A methionine in the middle of a hydrophobic helical face is the landmark of this site on a DUF2007 domain-containing protein from Clostridia incertae sedis. Glutamates and a glycine-rich loop flank it.

Target sequence: MLYCPRCSLLAEGTCPQCGGKVREPRENDPVLFARTDALHAAMLEPLLEEEQIPSSRGATVGAAFAMDGGMPMEEIRLYVPYGAYARALELLETIEGAPADEP

Starting 93-residue minibinder: PDIEEAIEDIDDFFDELFPEAGNRSLQRRFREAFRRIVRRFERYARRIRRNRGRGDGDDADEDVEEEILYFLRHMPREFRRTAQRIVRRRRRR

In silico complex, binder last:
């Protein structure tokens, strides 16, 4: 598993988003692990913080700056350090989990 | 829409869903986050309506407002479902 520093994505060969060069991921590299909405991001961030996993949102650009710091319905992108990526995915799965088969 | 009523129902829901003392901090953070999101969306929707009343709005603004109002009407149910998933996963630990 390699890392695109330009897109903050994990990749196998070249970056699937920009086609750029990739390298070995480092523990503190920010990695995109979620594309979600405002509600789920707001519930996920406290869970990450409870486990002492720092997280950040991607920058909002364009028309969103003109609308008082972003559109309410805008996609929220969340990043965590690579060292916490696997755990962050588990928490994301809890937030977005399958609706049906909870015994 | 009865967003204020939904907020009150959410408080009652939390009392039933997070009975353990160890979960009260998480309950408070989720409730605060929910209220913050609701207030932000309501404020934005009001701004779009004001712009339309002054003739500053357009058809795209109307579509965005409708999406925001739709989200606000359904957000309490989605919030409850998400909270239930979190509680169920934590009880397994």
């Amino acid at each position: 598993m390699l890392y695109c520093p330009r897109c903050s994505l994990l990749a196998e060969g070249t970056c699937p988003q920009c086609g750029g060069k990739v390298r070995e991921p480092r523990e503190n590299d920010p990695v995109l692990f979620a594309r979600t909405d405002a509600l789920h991001a707001a519930m996920l961030e406290p869970l990450l913080e409870e486990e002492q996993i720092p997280s950040s949102r991607g920058a909002t650009v364009g028309a969103a700056f003109a609308m008082d710091g972003g559109m309410p319905m805008e996609e929220i992108r969340l990043y965590v350090p690579y060292g916490a990526y696997a755990r962050a995915l588990e928490l994301l799965e809890t937030i977005e989990g399958a609706p049906a088969d909870e015994p | 829409p009865d967003i204020e009523e939904a907020i009150e129902d959410i408080d009652d829901f939390f009392d039933e869903l997070f009975p353990e003392a160890g979960n009260r901090s998480l309950q408070r953070r989720f409730r605060e986050a929910f209220r913050r999101i609701v207030r932000r969306f309501e404020r934005y929707a009001r701004r779009i309506r004001r712009n339309r009343g002054r003739g500053d709005g357009d058809d795209a603004d109307e579509d965005v407002e409708e999406e925001i109002l739709y989200f606000l009407r359904h957000m309490p149910r989605e919030f409850r479902r998400t909270a239930q998933r979190i509680v169920r996963r934590r009880r397994r630990r």

That methionine is the target's M43, which the binder approaches with helices 2 and 3. All structures and outcomes here are a model's predictions, plausible but unverified by experiment. Each design mutates the reference, meaning the best binder so far.

## Design 1

Problem: What does R47N+R85Y do, replacing an arginine on each helix?

Solution: It is far inferior by the score. R47 formed a salt bridge with target D68, and R85 hydrogen-bonded to the backbone of target I95. Either loss could matter, but the mutant cannot be placed reliably.

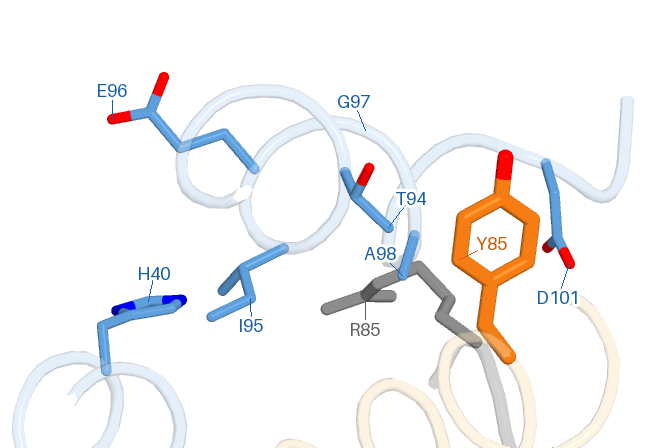
R85Y near target I95 and G97, with the old side chain gray, the new one orange and target residues blue. In every panel, a dashed line is a polar contact in that particular model; a bond that most other predictions lack is treated as absent in the text.

## Design 2

Problem: How does R47Q+F71L+F79N fare?

Solution: By the score it is far inferior, and its pose is uncertain. On helix 3, F71 touched target M73, while F79 covered target L39 and M43. Polar asparagine probably suits that greasy patch poorly, though the other mutations may contribute.

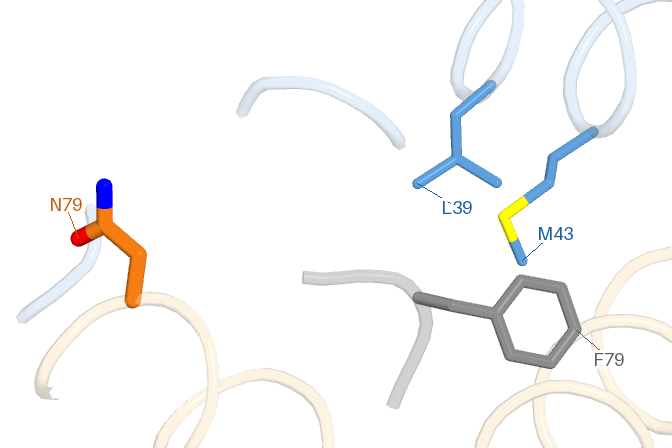
F79N laid onto the reference pose, beside target L39 and M43.

## Design 3

Problem: What about I68S+R88H+R90K, all on helix 3?

Solution: This design is inferior by the score. I68 met target M73, while R88 and R90 paired with target E102 and E50. Serine gives up hydrophobic bulk and histidine most of a charge, but their new contacts are unresolved.

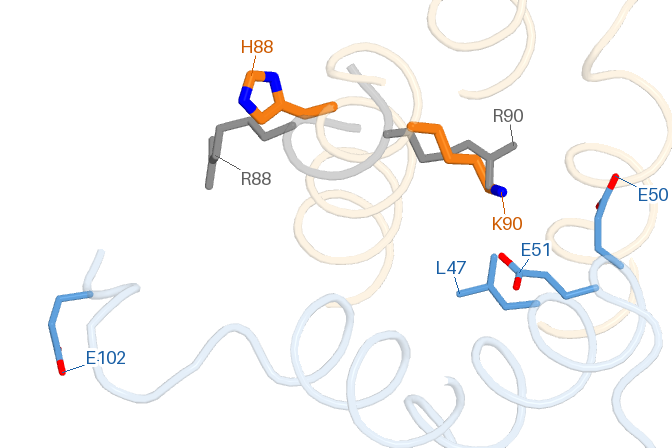
R90K and R88H with target E50, E51 and E102.

## Design 4

Problem: Where does L26M+R85V+R90Y land?

Solution: It is far inferior by the score, with no dependable pose. L26 lay against target L47. Valine cannot reproduce R85's side-chain hydrogen bond, nor tyrosine R90's salt bridge, which may explain the drop.

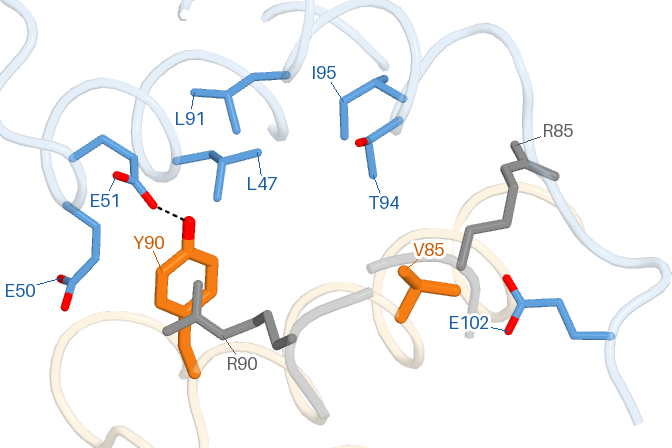
R85V and R90Y near target E50, T94 and I95.

## Design 5

Problem: What follows from E78S+R92Y?

Solution: The pair is far inferior by the score. E78 hydrogen-bonded to target H40 and touched L39, whereas R92 had no steady partner. Serine may be too short to reach, although the binding geometry is unclear.

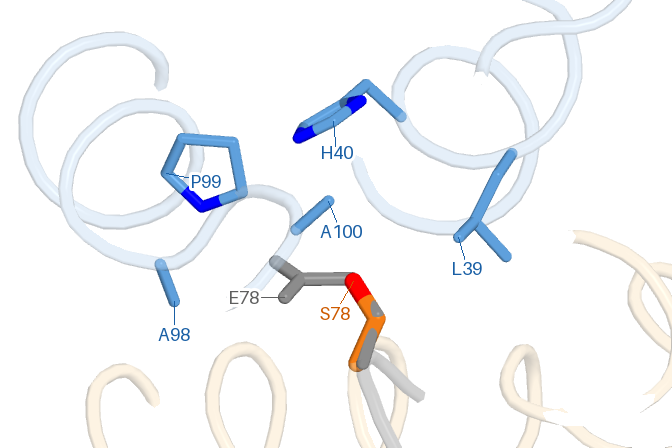
E78S beside target L39 and H40.

## Design 6

Problem: How does R29K+F30Y on helix 2 compare?

Solution: It is superior by the score and becomes the reference. K29 keeps the contact with target P46 and the salt bridge to E49. Y30 still rests on target M43 and P46, leaves L47, and gains a hydrogen bond to M43's backbone. That bond plausibly helps, though neither mutation is tested alone. Elsewhere, binder V64 loses touch with target M71.

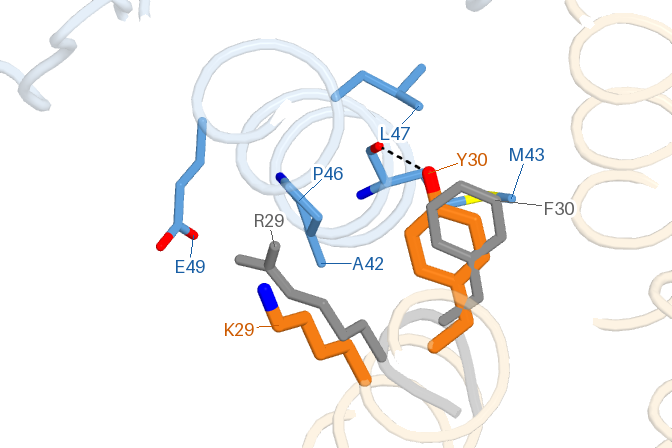
R29K and F30Y with target M43, P46 and E49.

## Design 7

Problem: What does K29E+A33S+M75Y do?

Solution: The result is far inferior by the score. E29 puts a negative charge near target E49, so repulsion probably replaces the salt bridge. Position 33 still only grazes target A42, and position 75 still meets target L39. Binder R93 also loses its bridge to target E51.

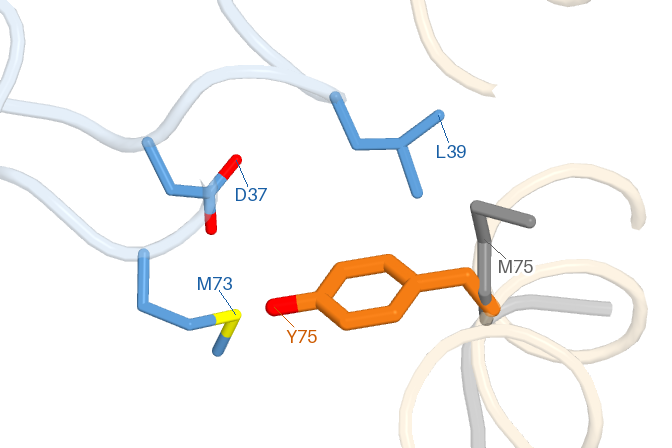
M75Y among target D37, L39 and M73.

## Design 8

Problem: How does Y70R+T82V on helix 3 fare?

Solution: It is superior by the score, and both mutations carry forward. Position 70 has no steady target contact before or after. V82 touches target M43 and I95, as threonine did. Swapping a hydroxyl for a methyl may suit these nonpolar neighbours, but the contacts alone do not explain the gain.

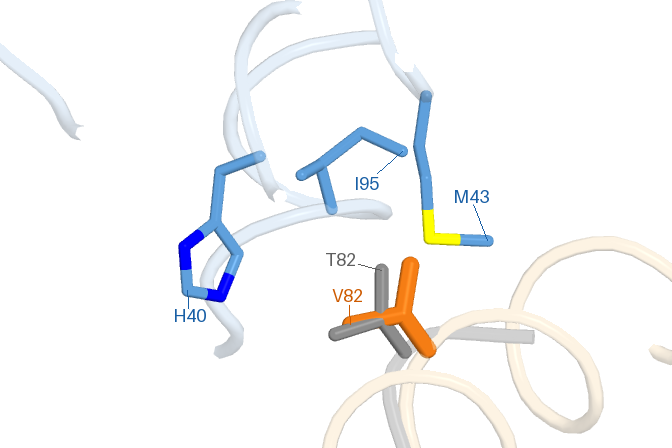
T82V with target H40, M43 and I95.

## Design 9

Problem: What comes of Y44M+I86F?

Solution: By the score, it is far inferior. Y44 lay against the target loop at M67, M71 and P72, and I86 against target L47 and I95. Losing one ring or crowding in another could hurt, but no trustworthy pose shows which.

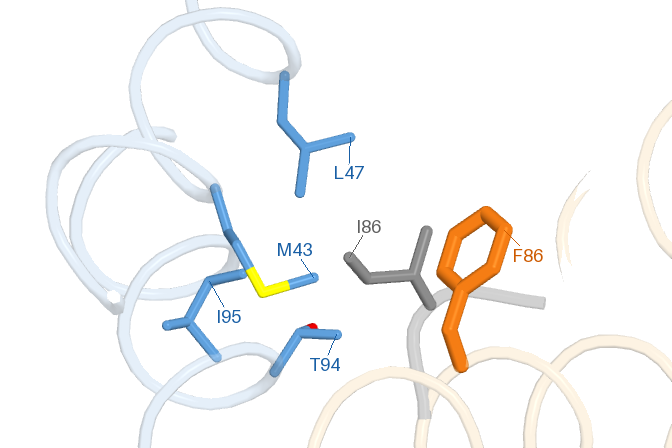
I86F laid onto the reference pose, near target L47 and I95.

## Design 10

Problem: What about Y44H+I86V at the same positions?

Solution: This pair is also far inferior by the score, and its placement is uncertain. Both side chains shrink, perhaps leaving too little hydrophobic contact in this background.

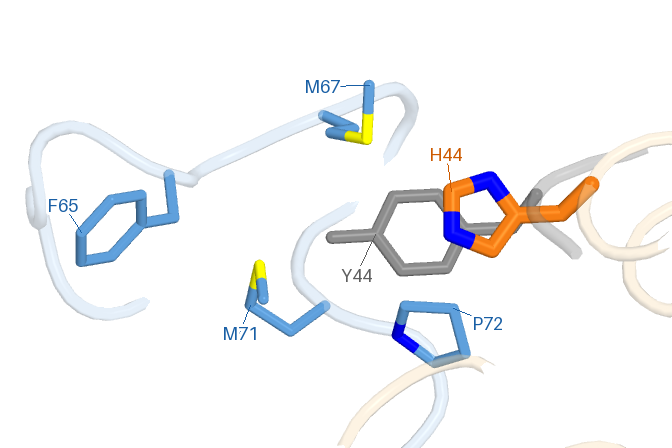
Y44H laid onto the reference pose, near target M67, M71 and P72.

## Design 11

Problem: How does F71I+A83S on helix 3 compare?

Solution: It is far inferior by the score. F71 spanned target L39 and M73, but I71 reaches only M73. S83 drops alanine's faint contact with target M43, and binder I86 loses target I95. Thinner packing seems to outweigh gains elsewhere, including a hydrogen bond from binder R81 to the target backbone.

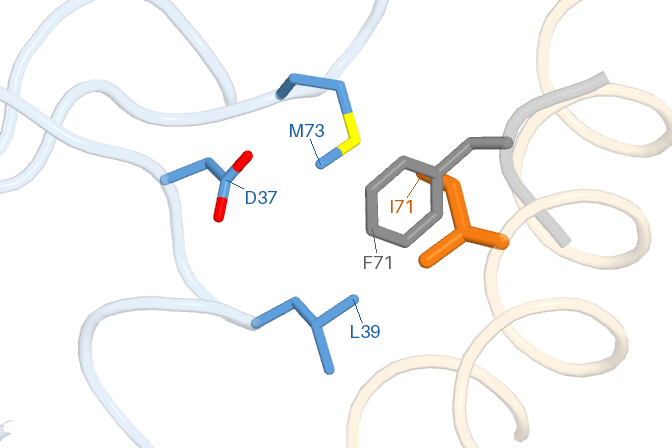
F71I beside target L39 and M73.

## Design 12

Problem: What does E78D+R85Y do?

Solution: It proves far inferior by the score, without a reliable pose. Aspartate keeps E78's charge but may fall short of target H40. R85 only brushes target T94 through G97 in this reference, so its contacts say little about tyrosine's effect.

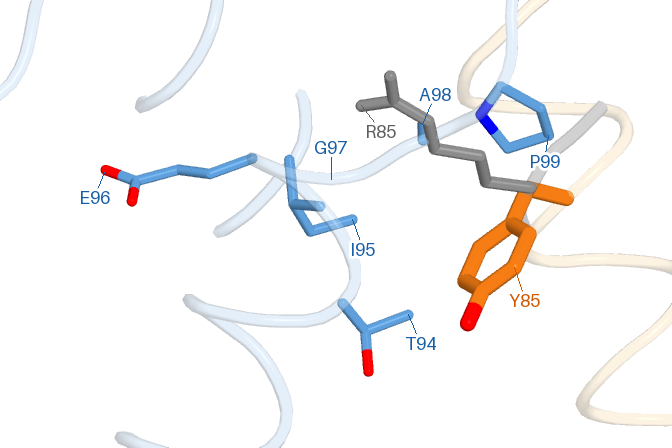
R85Y near target T94, I95, E96 and G97.

## Design 13

Problem: Where does R47F+F79W land?

Solution: The design is far inferior by the score. R47 only skimmed target M67, whereas F79 sat on target L39 and M43. Tryptophan may be too bulky there, though the new arrangement is unresolved.

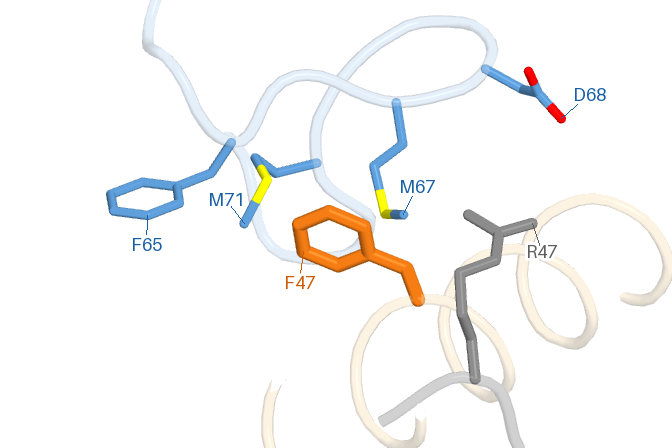
R47F laid onto the reference pose, near target M67 and D68.

## Design 14

Problem: How does Y44W+R85H fare?

Solution: It is far inferior by the score and cannot be positioned with confidence. The larger ring may fit poorly where Y44 met the target loop, while histidine lacks arginine's reach toward target I95.

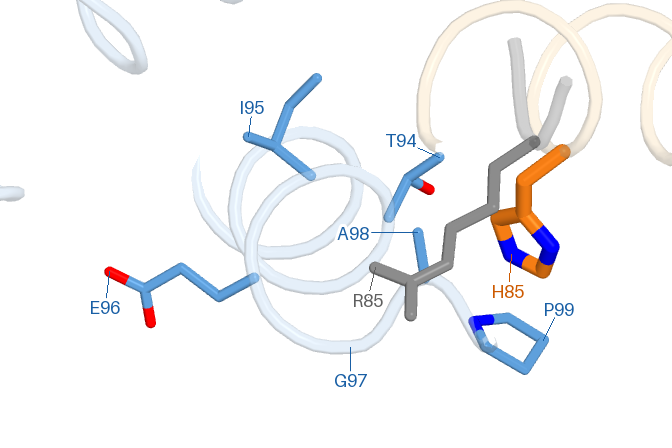
R85H beside target T94, I95 and G97.

## Design 15

Problem: What follows from R40H+Y44Q+E67M?

Solution: Together they are far inferior by the score. Binder R40 hydrogen-bonded to the backbone of target G70, Y44 leaned on the same loop, and E67 grazed target M73. Changing all three may loosen the hold on that loop, but no clear pose emerges.

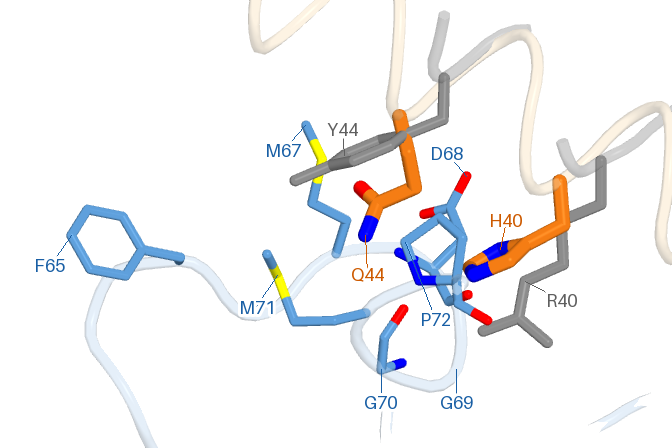
R40H and Y44Q laid onto the reference pose, along target M67 through P72.

## Design 16

Problem: What does E78M+R93Q do?

Solution: By the score it is far inferior. M78 still touches target L39 but loses H40, hydrogen bond included. At the binder's tail, Q93 gives up the salt bridge to target E51. Binder F41 and F71 also leave target M73, and new contacts around target E50 apparently fail to compensate.

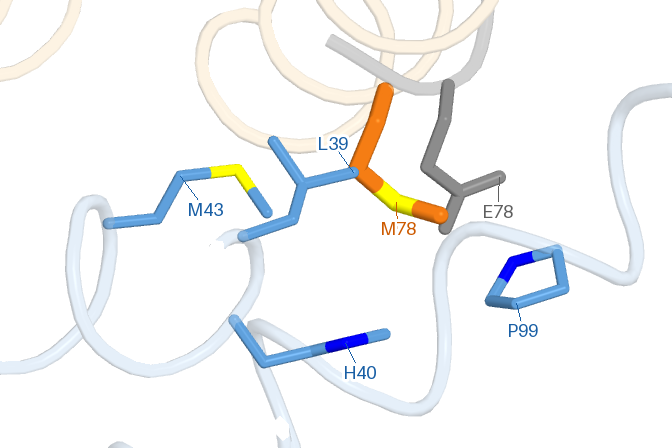
E78M with target L39, H40 and M43.

## Design 17

Problem: How does K29L+E67I compare?

Solution: It is far inferior by the score, with an uncertain pose. Leucine cannot replace K29's salt bridge to target E49. That seems a likelier cause than changing E67, which hardly touched target M73.

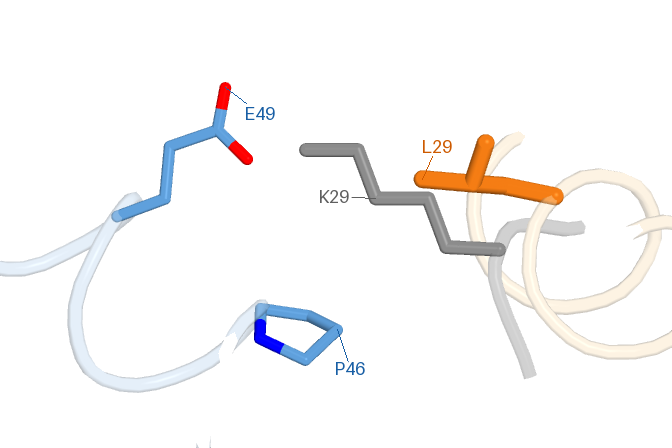
K29L laid onto the reference pose, beside target P46 and E49.

## Design 18

Problem: What comes of Y44H+I86V+R89Y?

Solution: It is superior by the score and becomes the reference. H44 trades tyrosine's contacts for target G69 and G70, hydrogen-bonding to G70's backbone. V86 keeps target L47 but loses I95. Where R89 touched only target T94, Y89 spreads across E90, L91 and T94.

Design 10 differs only in lacking R89Y, so that mutation makes the difference in this background. Its broad ring may make up for packing lost at nearby position 86. Whether Y44H or I86V adds anything is unknown.

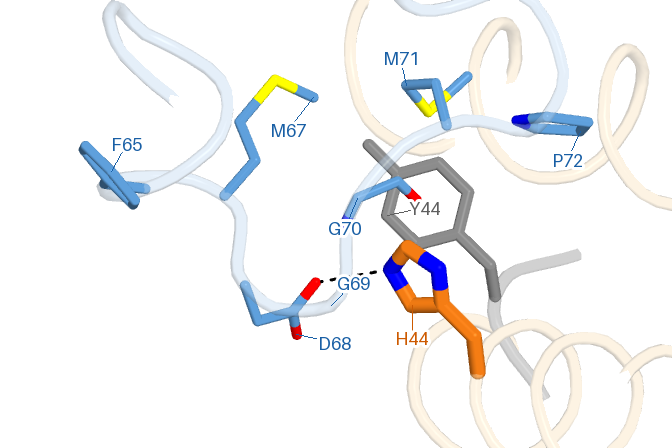
Y44H along the target loop, including G69, G70 and M71.

## What the target wants

The best design overall is design 18, carrying R29K+F30Y+Y44H+Y70R+T82V+I86V+R89Y. It is far superior to the start by the score, and its interface is predicted with confidence.

Final sequence: PDIEEAIEDIDDFFDELFPEAGNRSLQRKYREAFRRIVRRFERHARRIRRNRGRGDGDDADEDVEEEILRFLRHMPREFRRVAQRVVRYRRRR

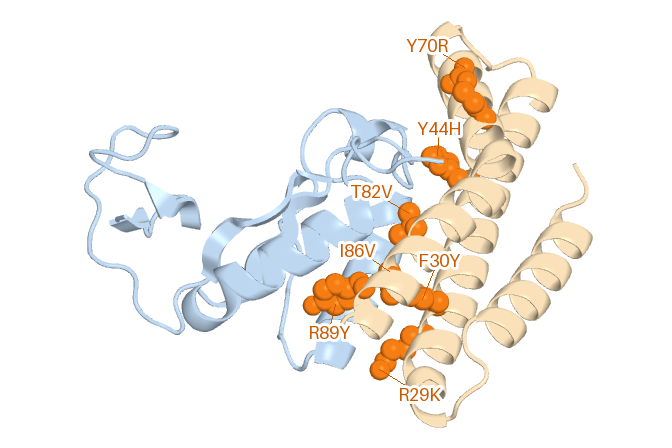
The final complex, with the target pale blue, the binder pale orange and side chains that differ from the start as orange spheres.

The predictions favor a hydrophobic centre. Binder F71, M75 and F79 cover target L39, F79 and V82 cover M43, and L26 and V86 cover L47. Tyrosines suit the margins, with binder Y30 bonding to the backbone of target M43 and Y89 lying across target E90, L91 and T94.

At the target's glycine-rich loop, the best model pairs backbone hydrogen bonds from binder R40 and H44 with nonpolar packing from F41, V64 and I68. The acidic rim favors positive partners: binder K29 meets target E50 (E49 in earlier references), R47 meets D68, and R93 meets E51.

The predictions argue against acidic or nonpolar residues at binder position 29, smaller side chains at 71, and polar or oversized ones at 79. Every design that replaces binder E78 or R85 also fares poorly. These warnings all come from combined mutations, and as Y44H+I86V shows, one more change can reverse an outcome.